# Mutations in a minibinder against a Pontibacter STAS/SEC14 domain-containing protein

The target is a STAS/SEC14 domain-containing protein from Pontibacter.

Target sequence: MILYENGFIRLEYDASTDLLYVDGPDVQEYALLRVYEASNIIVGAIGKYNIKRLLIDSSETIVDISHEDYKVVMNQFTRDLMKTSLQKVVRVATSDAARESGVEKYVKQVSQSAKPSLAFQNFTSRAAAIAWLRAE

Starting binder sequence: NRRIRSRLFRLLVRVKQQFPEVHHSDRNIRIYEAIDEIPEGEAERLLDRLEAALENGDPEEADRVLDELDQ

A model of the two together, with the target as the first chain:
């Protein structure tokens, strides 16, 4: 079921697995507000449908998290997710090591700040990410 | 206009943090996509009013300013 779609994000919910699929937008300086509001739409959908499992597919997106404003967005997104019914979140990352170095540091910081009840993992394979999300 | 977009972004984040009832994603996206169509001086005056509303704890003024920006 498509919960939201526009020119830069698409949210698809599978109620049978309680899994929200998000095809994420490019995360670049000029698109930062769109990324911020996309995060708000995602949090809203999770709250509305009491969603427990989130997959964000960033495998084909450009991500630059060295920008301080991007860190503000991601910190707020993390705090908002921790207030929902969400139990597991996974990001499917690009395999390009140069693009991922800043993301890796941020993922470690988020893992330290997350409550035990919200499990976070990063994968480079969508299939591996889905398998992890479905695992009890 | 890049400076104005960056300032708009930071103020909108503060609005959601301080006045969550005033936060509307669709309005914010419309404002952001159209901000370059507003004369730079007018945009700055509206952002000054928004910042003052945040500093004064005035969600109704913040909502009015955002509606004006959405015009």
């Amino acid at each position: 079921m498509i919960l939201y779609e526009n020119g830069f994000i698409r949210l698809e919910y599978d109620a049978s697995t309680d899994l929200l699929y998000v095809d994420g937008p490019d995360v670049q300086e000029y698109a930062l507000l769109r990324v911020y509001e996309a995060s708000n739409i995602i949090v809203g959908a999770i709250g509305k449908y009491n969603i427990k499992r989130l997959l964000i597919d960033s495998s084909e997106t450009i991500v630059d998290i060295s920008h301080e404003d991007y860190k503000v967005v991601m910190n707020q997104f993390t705090r908002d997710l921790m207030k929902t019914s969400l139990q597991k979140v996974v990001r499917v990352a690009t395999s390009d090591a140069a693009r991922e170095s800043g993301v890796e540091k941020y993922v470690k910081q988020v893992s330290q700040s997350a409550k035990p009840s919200l499990a976070f993992q990063n994968f480079t394979s969508r299939a591996a990410a889905i398998a992890w999300l479905r695992a009890e | 206009n890049r400076r104005i977009r960056s300032r708009l972004f930071r103020l909108l984040v503060r609005v959601k943090q301080q006045f969550p009832e005033v936060h509307h994603s669709d309005r914010n996206i419309r404002i952001y996509e159209a901000i370059d169509e507003i004369p730079e001086g007018e945009a700055e005056r509206l952002l000054d009013r928004l910042e003052a509303a945040l500093e004064n704890g005035d969600p109704e003024e913040a909502d009015r300013v955002l509606d004006e920006l959405d015009q």

All structures and outcomes described here are computed predictions, not experimental measurements.

## The helices facing target L33 and R34

Round 1 tests Y32F/E33L in binder helix 2. Binder Y32 hydrogen-bonds to the backbone of target Y30 and rests against target L33, while binder E33 forms a salt bridge with target R34. Put simply, the pair is predicted to make the binder stick less tightly. The variant cannot be placed reliably, and the starting sequence remains the working design. Each mutation removes a polar bonding group, so either could be responsible.

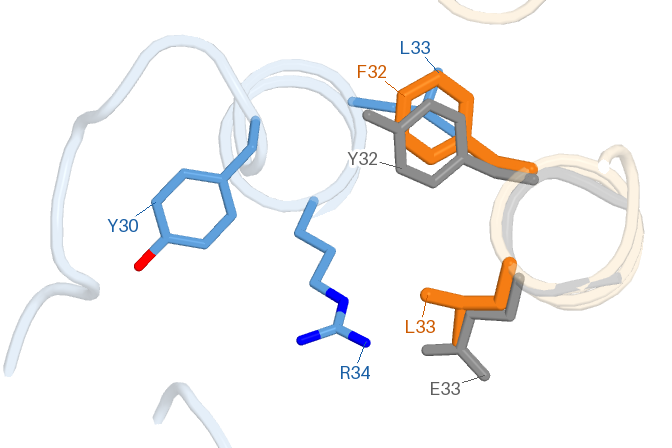
Y32F/E33L is overlaid on the earlier pose, with old side chains in gray, new ones in orange, and target Y30, L33 and R34 in blue. The close-ups each come from a single predicted structure, whose polar contacts are dashed; only those that persist from model to model count as bonds in the text.

Round 2 introduces F9E/R10N in helix 1. Binder F9 lies against target L32, L33, Y36 and V73, whereas binder R10 has no steady partner. The predicted effect is that binding gets much weaker, and no dependable pose emerges. A carboxylate probably suits this hydrophobic patch poorly, although R10N may share the blame.

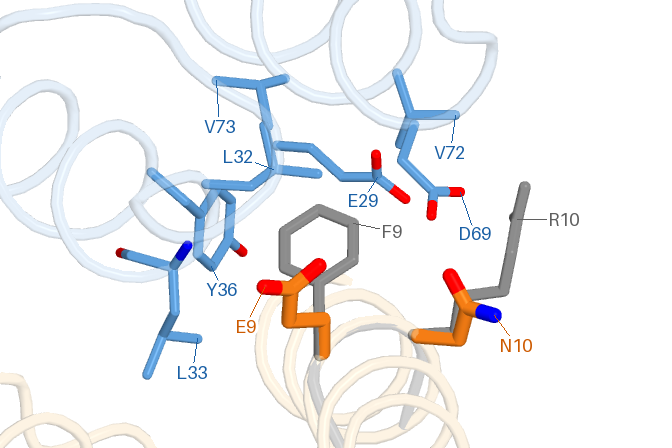
F9E/R10N is overlaid on the earlier pose beside target L32, L33, Y36, D69 and V73.

Round 3 makes D63E in binder helix 4, at a position with no stable target contact. With D63E in place, predicted binding stays about level, and the mutation is not kept. The glutamate also finds no partner, though binder F9 adds a contact with target V72. A similar acid outside the interface would be expected to matter little.

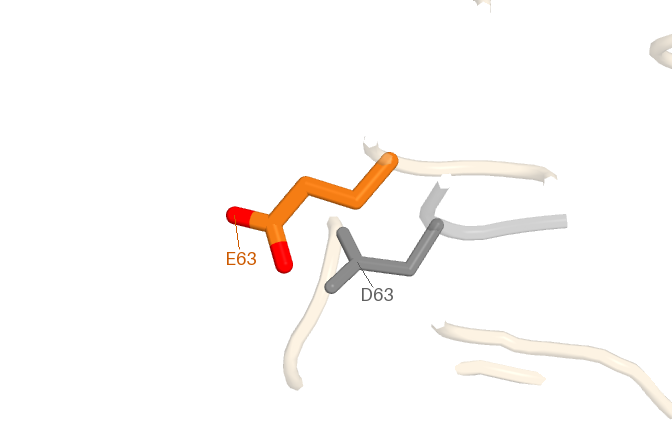
D63E is shown with no target residue near enough to draw.

Round 4 tests E33L alone, replacing the binder glutamate that pairs with target R34. For binding to the target, E33L is predicted to be detrimental, and the binder's placement becomes uncertain. Leucine cannot balance the arginine's charge, which is the likely cost. This mutation could account for the loss in round 1, leaving the effect of Y32F unresolved.

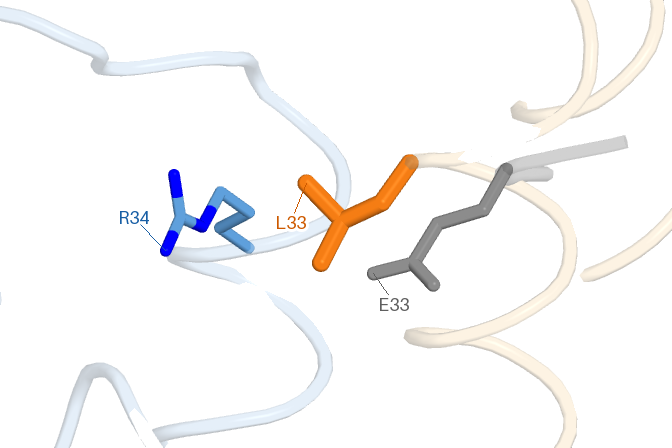
E33L is shown beside target R34.

Round 5 makes R10M in helix 1, where the binder's arginine has no lasting target contact. Applied to this binder, R10M is predicted to be detrimental to binding, and it yields no trustworthy pose. The contacts do not explain this, although the positive charge may be useful near target E68 and D69.

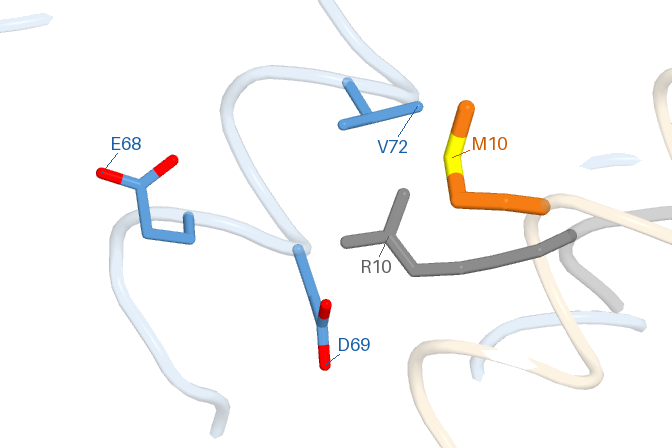
R10M is shown near target E68, D69 and V72.

Round 6 combines F9M/I29K. Binder F9 occupies the hydrophobic patch around target L33 and Y36, and binder I29, in helix 2, leans on target E37. Relative to the working design, the pair greatly weakens the modelled association, leaving no well-defined complex. Flexible methionine may fit the patch poorly, or lysine may be repelled by target R34, but the effects cannot be separated.

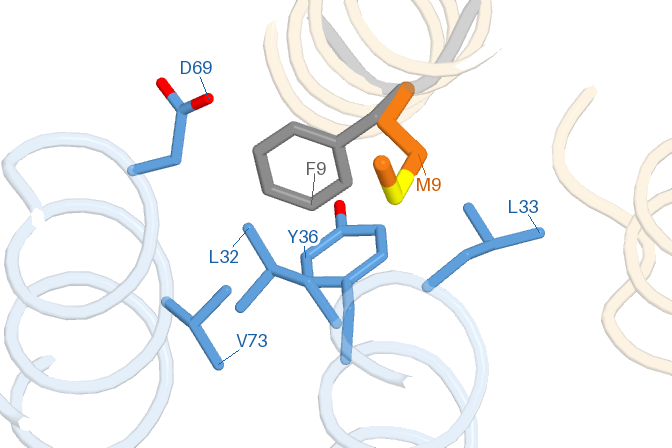
F9M is overlaid on the earlier pose among target L32, L33, Y36, D69 and V73.

## Target E37 and the surrounding surface

Round 7 makes S25A in helix 2. Binder S25 hydrogen-bonds to target E37 and touches both that residue and target I41. Put simply, S25A is predicted to make the binder stick more tightly, and it enters the working design. The alanine still touches target E37. Binder H23, I29 and Y32 gain packing against target E37, R34 and Y30, respectively, while binder H23 leaves target N40 and binder N28 keeps only its hydrogen bond to target E37. The hydroxyl appears dispensable, and a small, helix-favoring alanine may let helix 2 settle more closely.

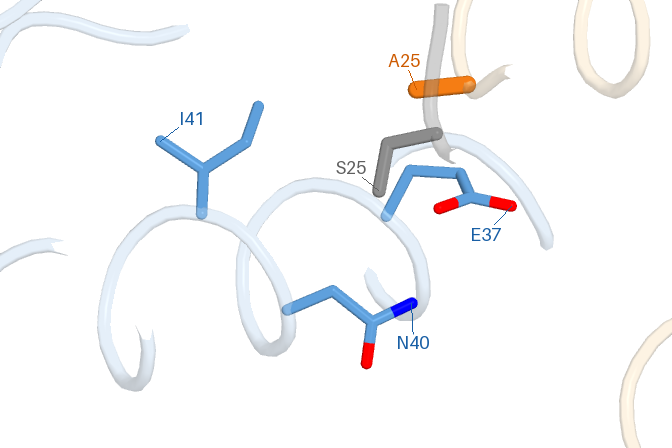
S25A is shown with target E37, N40 and I41.

Round 8 tests V13I/E33W on this new background. Binder V13, in helix 1, touches target Y36, and binder E33 both lies against target R34 and pairs with its charge. The expected effect is that binding gets far weaker, and the variant has no reliable placement. Tryptophan cannot keep the salt bridge, and either larger side chain might crowd the interface.

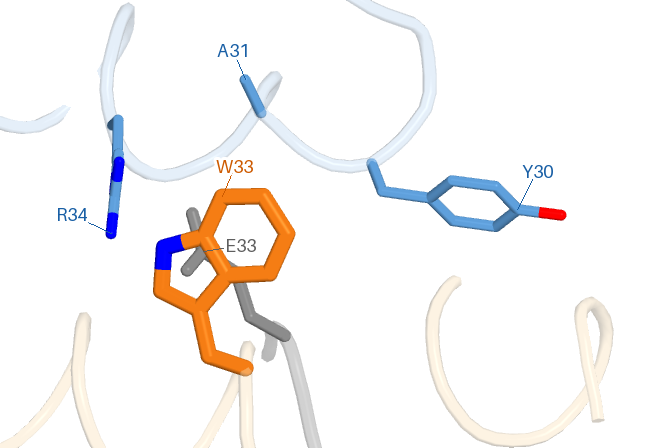
E33W is shown with target Y30, A31 and R34.

Round 9 makes I29E, where the binder's isoleucine contacts target F8, R34 and E37. With I29E in place, computed binding falls. The glutamate forms a salt bridge with target R34 but gives up the packing, and binder H23 and N28 each lose an interaction with target E37. Helix 1 gains contacts, including a hydrogen bond from binder S6 to target D69. These gains probably fail to repay the lost nonpolar fit and the placement of an acid near target E37.

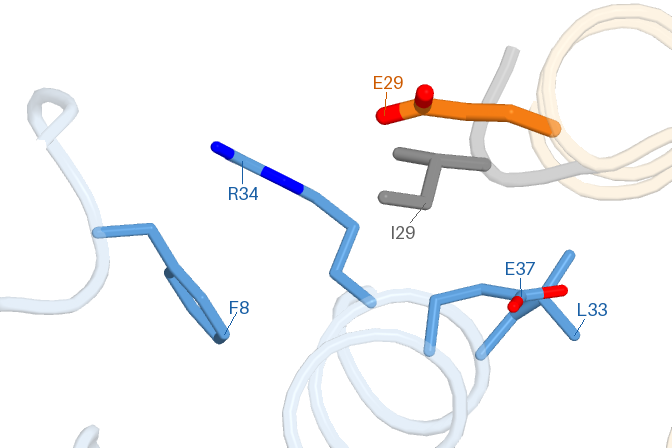
I29E is shown among target F8, L33, R34 and E37.

Round 10 tests R10Y, at a binder arginine that now just grazes target D69. For binding to the target, R10Y is computed to be detrimental, even though the tyrosine hydrogen-bonds to that aspartate. Tyrosine and the earlier methionine both remove a positive charge, suggesting that attraction to this acidic region is worth more than an added neutral hydrogen bond.

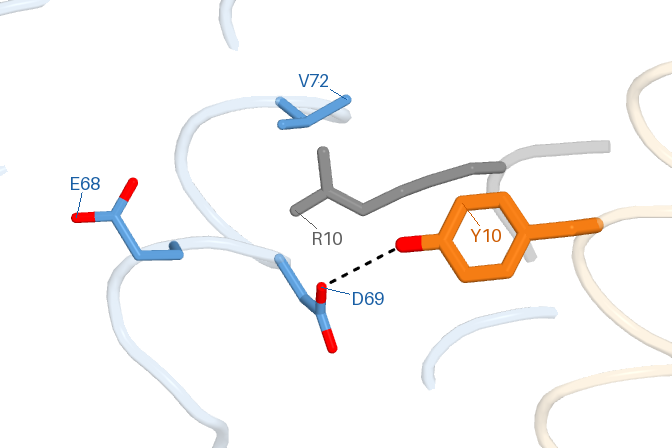
R10Y is shown near target E68, D69 and V72.

Round 11 makes H23L in the loop between helices 1 and 2. Binder H23 rests on target E37 and hydrogen-bonds to it. Applied to this binder, H23L is predicted to impair binding. The leucine makes no steady contact, and binder L12 and A25 lose their packing on target L33 and E37, respectively. New contacts, including a salt bridge from binder K16 to target E37, apparently do not compensate. A polar loop residue may help position both helices.

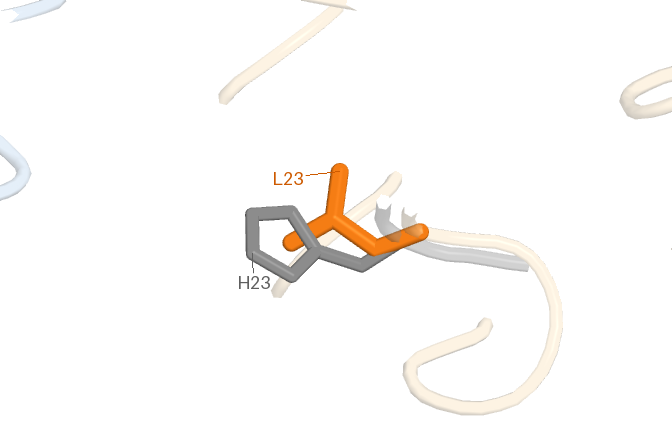
H23L is shown with the old binder overlaid on the new pose and no target residue near enough to draw.

Round 12 tests I29F, again replacing the binder isoleucine that meets target F8, R34 and E37. Relative to the working design, I29F weakens the predicted association. The ring contacts target L33, R34 and E37, and helix 1 gains interactions near its start. However, binder H23 and A25 lose packing on target E37, and binder K16 leaves target N40. Together with I29E, this suggests that the site needs a particular size and shape as well as nonpolar character.

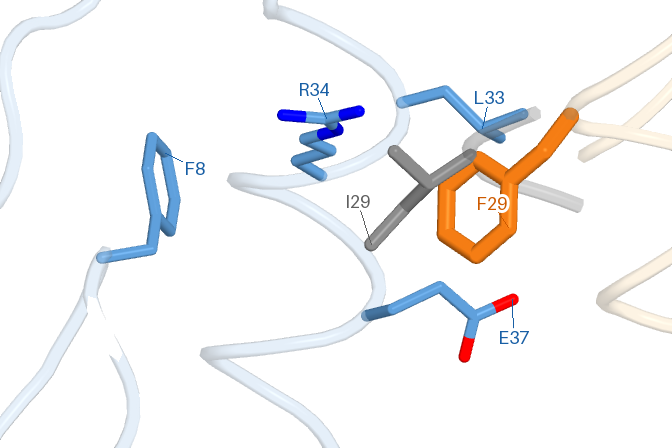
I29F is shown among target F8, L33, R34 and E37.

## The hydrophobic patch and its polar rim

Round 13 makes Y32M. In the working design, binder Y32 hydrogen-bonds to the backbone of target E29 and lies against target Y30 and L33. Put simply, Y32M is predicted to make the binder stick far less tightly, with no convincing pose. Methionine is hydrophobic but lacks both the rigid ring and the hydroxyl, so one or both probably matter.

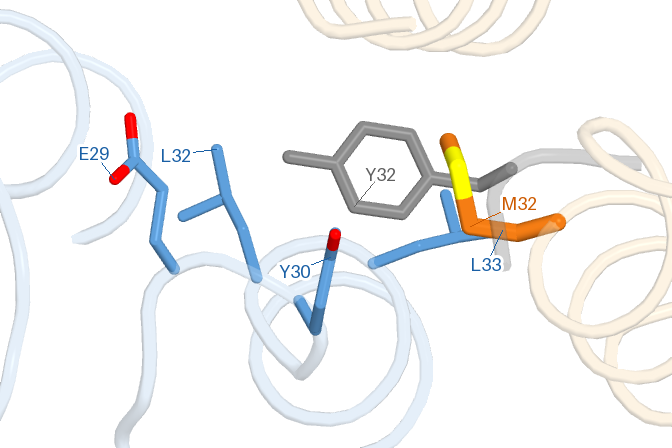
Y32M is shown with target E29, Y30, L32 and L33.

Round 14 combines N28Y/Y32L in helix 2. Binder N28 hydrogen-bonds to target E37, and binder Y32 engages target E29, Y30 and L33. The modelled effect is that binding gets much weaker, and the new contacts cannot be assigned. The result fits a need for tyrosine at position 32, although the bulk added at position 28 could also contribute.

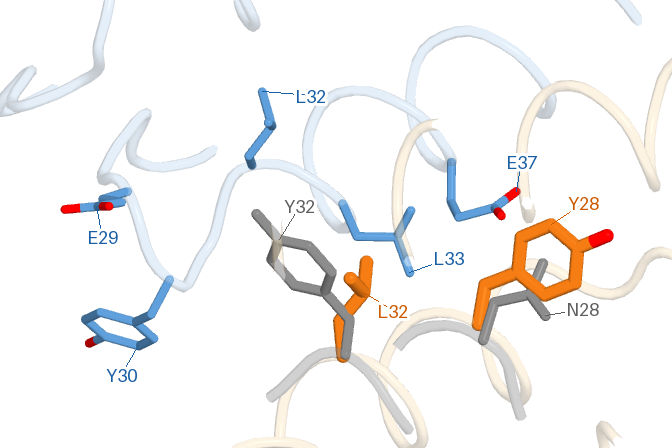
N28Y/Y32L is overlaid on the earlier pose with target E29, Y30, L32, L33 and E37.

Round 15 tests F9Q/E33H. Binder F9 touches target L32, L33, Y36, V72 and V73, and binder E33 pairs with target R34. With F9Q/E33H in place, predicted binding falls sharply, and the binder has no well-supported position. A polar amide in the hydrophobic patch and the loss of the acidic partner for the arginine are both plausible causes.

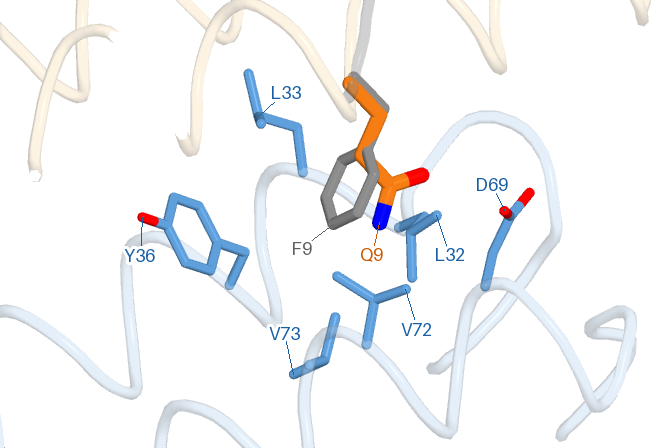
F9Q is overlaid on the earlier pose among target L32, L33, Y36, V72 and V73.

Round 16 introduces K16R/A34G. Binder K16, in helix 1, touches target N40, while binder A34, in helix 2, has no regular partner. For binding to the target, the pair is predicted to be roughly neutral, and it is not retained. The arginine reaches target Y36 as well as N40, and the glycine makes no steady contact. Gains and losses elsewhere may cancel: binder S6 bonds to target D69, for example, while binder N28 releases target E37.

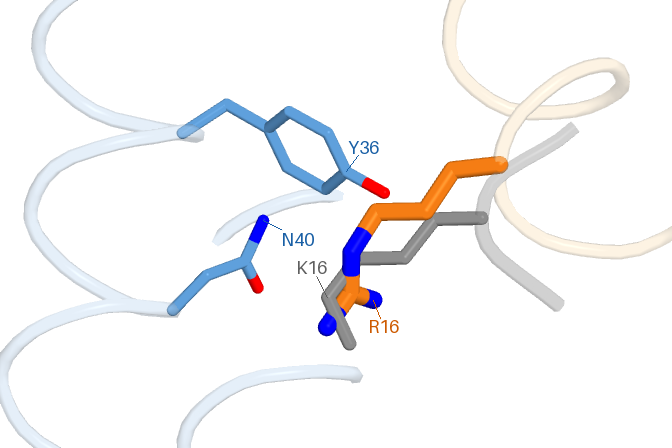
K16R is shown with target Y36 and N40.

Round 17 combines F9L/A34G. Binder F9 spans target L32, L33, Y36, V72 and V73, and binder A34 has no steady contact. Applied to this binder, the pair is predicted to be strongly beneficial for binding, and both mutations join S25A in the working design. The leucine sits against target D69, V72 and V73, while the glycine remains without a partner. Binder S6 gains a hydrogen bond to target D69, binder R10 and V13 reach target V72 and Q76, respectively, and binder I29 loses target F8.

A compact, branched hydrophobe may let helix 1 approach the target helix bearing D69 and Q76. The neutral result of round 16 also points toward F9L, but neither mutation is tested alone, so the gain belongs to the pair.

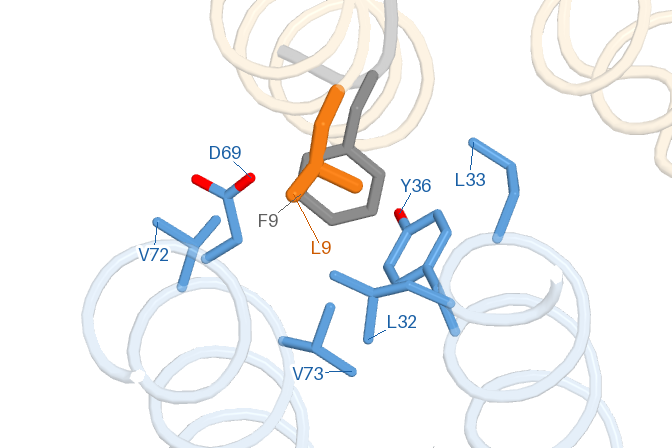
F9L is shown among target L32, L33, Y36, D69, V72 and V73.

Round 18 tests R10Y/Y32I. Binder R10 now forms a salt bridge with target D69 and touches target V72. Binder Y32 bonds to the backbone of target E29 and contacts target L32 and L33. Relative to the working design, the pair greatly weakens the computed association, and no credible pose results. Both positions have been sensitive to single mutations, so the lost charge and the lost tyrosine may each contribute.

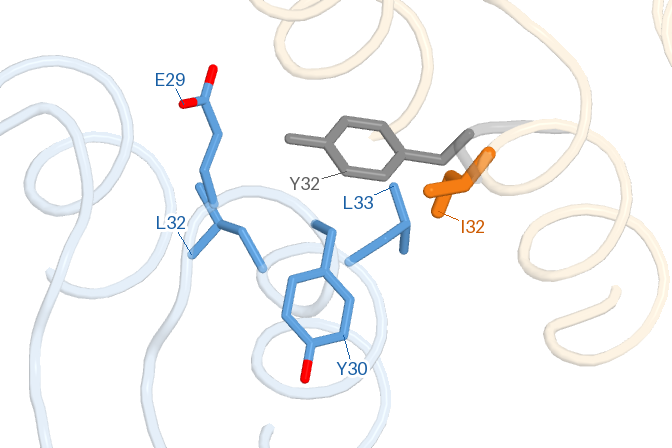
Y32I is overlaid on the earlier pose with target E29, Y30, L32 and L33.

Round 19 makes K16R/N28Q. Binder K16 touches target N40, and binder N28 hydrogen-bonds to target E37. Put simply, the binder is predicted to stick about as before, and the pair is not kept. The arginine contacts target Y36 and N40 and hydrogen-bonds to the latter. The glutamine only brushes target L33, and binder H23 loses its packing on target E37. The bond gained at position 16 may offset the one lost at position 28.

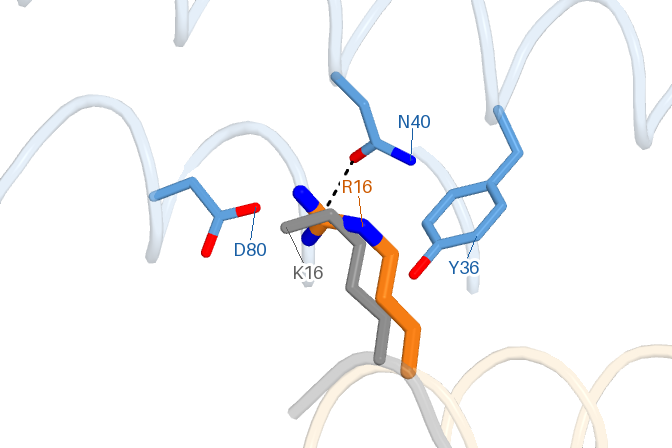
K16R is shown beside target Y36, N40 and D80.

## The interface as a whole

The best design carries F9L/S25A/A34G. It is predicted to bind far better than the starting design, and its interface is modelled with confidence.

Final binder sequence: NRRIRSRLLRLLVRVKQQFPEVHHADRNIRIYEGIDEIPEGEAERLLDRLEAALENGDPEEADRVLDELDQ

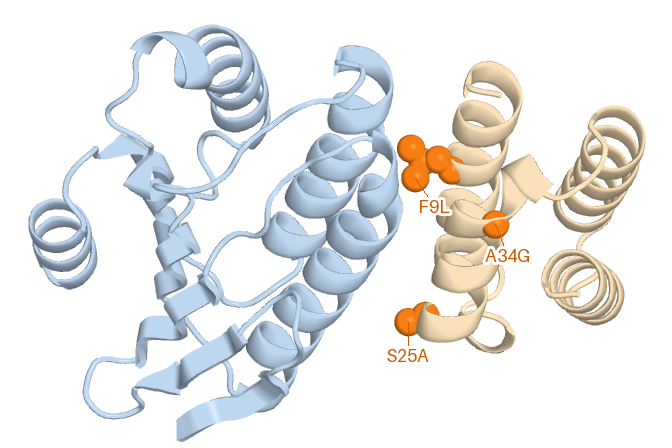
The final complex is shown with the target in pale blue, the binder in pale orange, and side chains that differ from the start as orange spheres.

On binder helix 1, the predictions favor a nonpolar center with polar edges. Leucine at position 9, introduced together with glycine at 34, meets target V72 and V73, while binder L12 and V13 cover target L33 and Y36. A positive charge at position 10 suits target D69. Binder R2, S6 and Q17 add polar links to target E29, D69 and Q76, though these are untested by mutation. Position 16 appears to accept lysine or arginine.

In the loop and helix 2, the predictions favor surrounding target E37 with a hydrogen-bonding histidine at binder position 23, a small alanine at 25 and a branched, nonpolar isoleucine at 29, supported by asparagine at 28. They also favor tyrosine at 32, which combines packing with a bond to the target backbone, and glutamate at 33 opposite target R34.

The changes they disfavor are removing the charge at binder position 10 or 33, making 23 nonpolar, placing an acid or a large ring at 29, and exchanging the tyrosine at 32 for a nonaromatic side chain. Polar residues and methionine at position 9 also look best avoided, although that evidence comes only from paired mutations.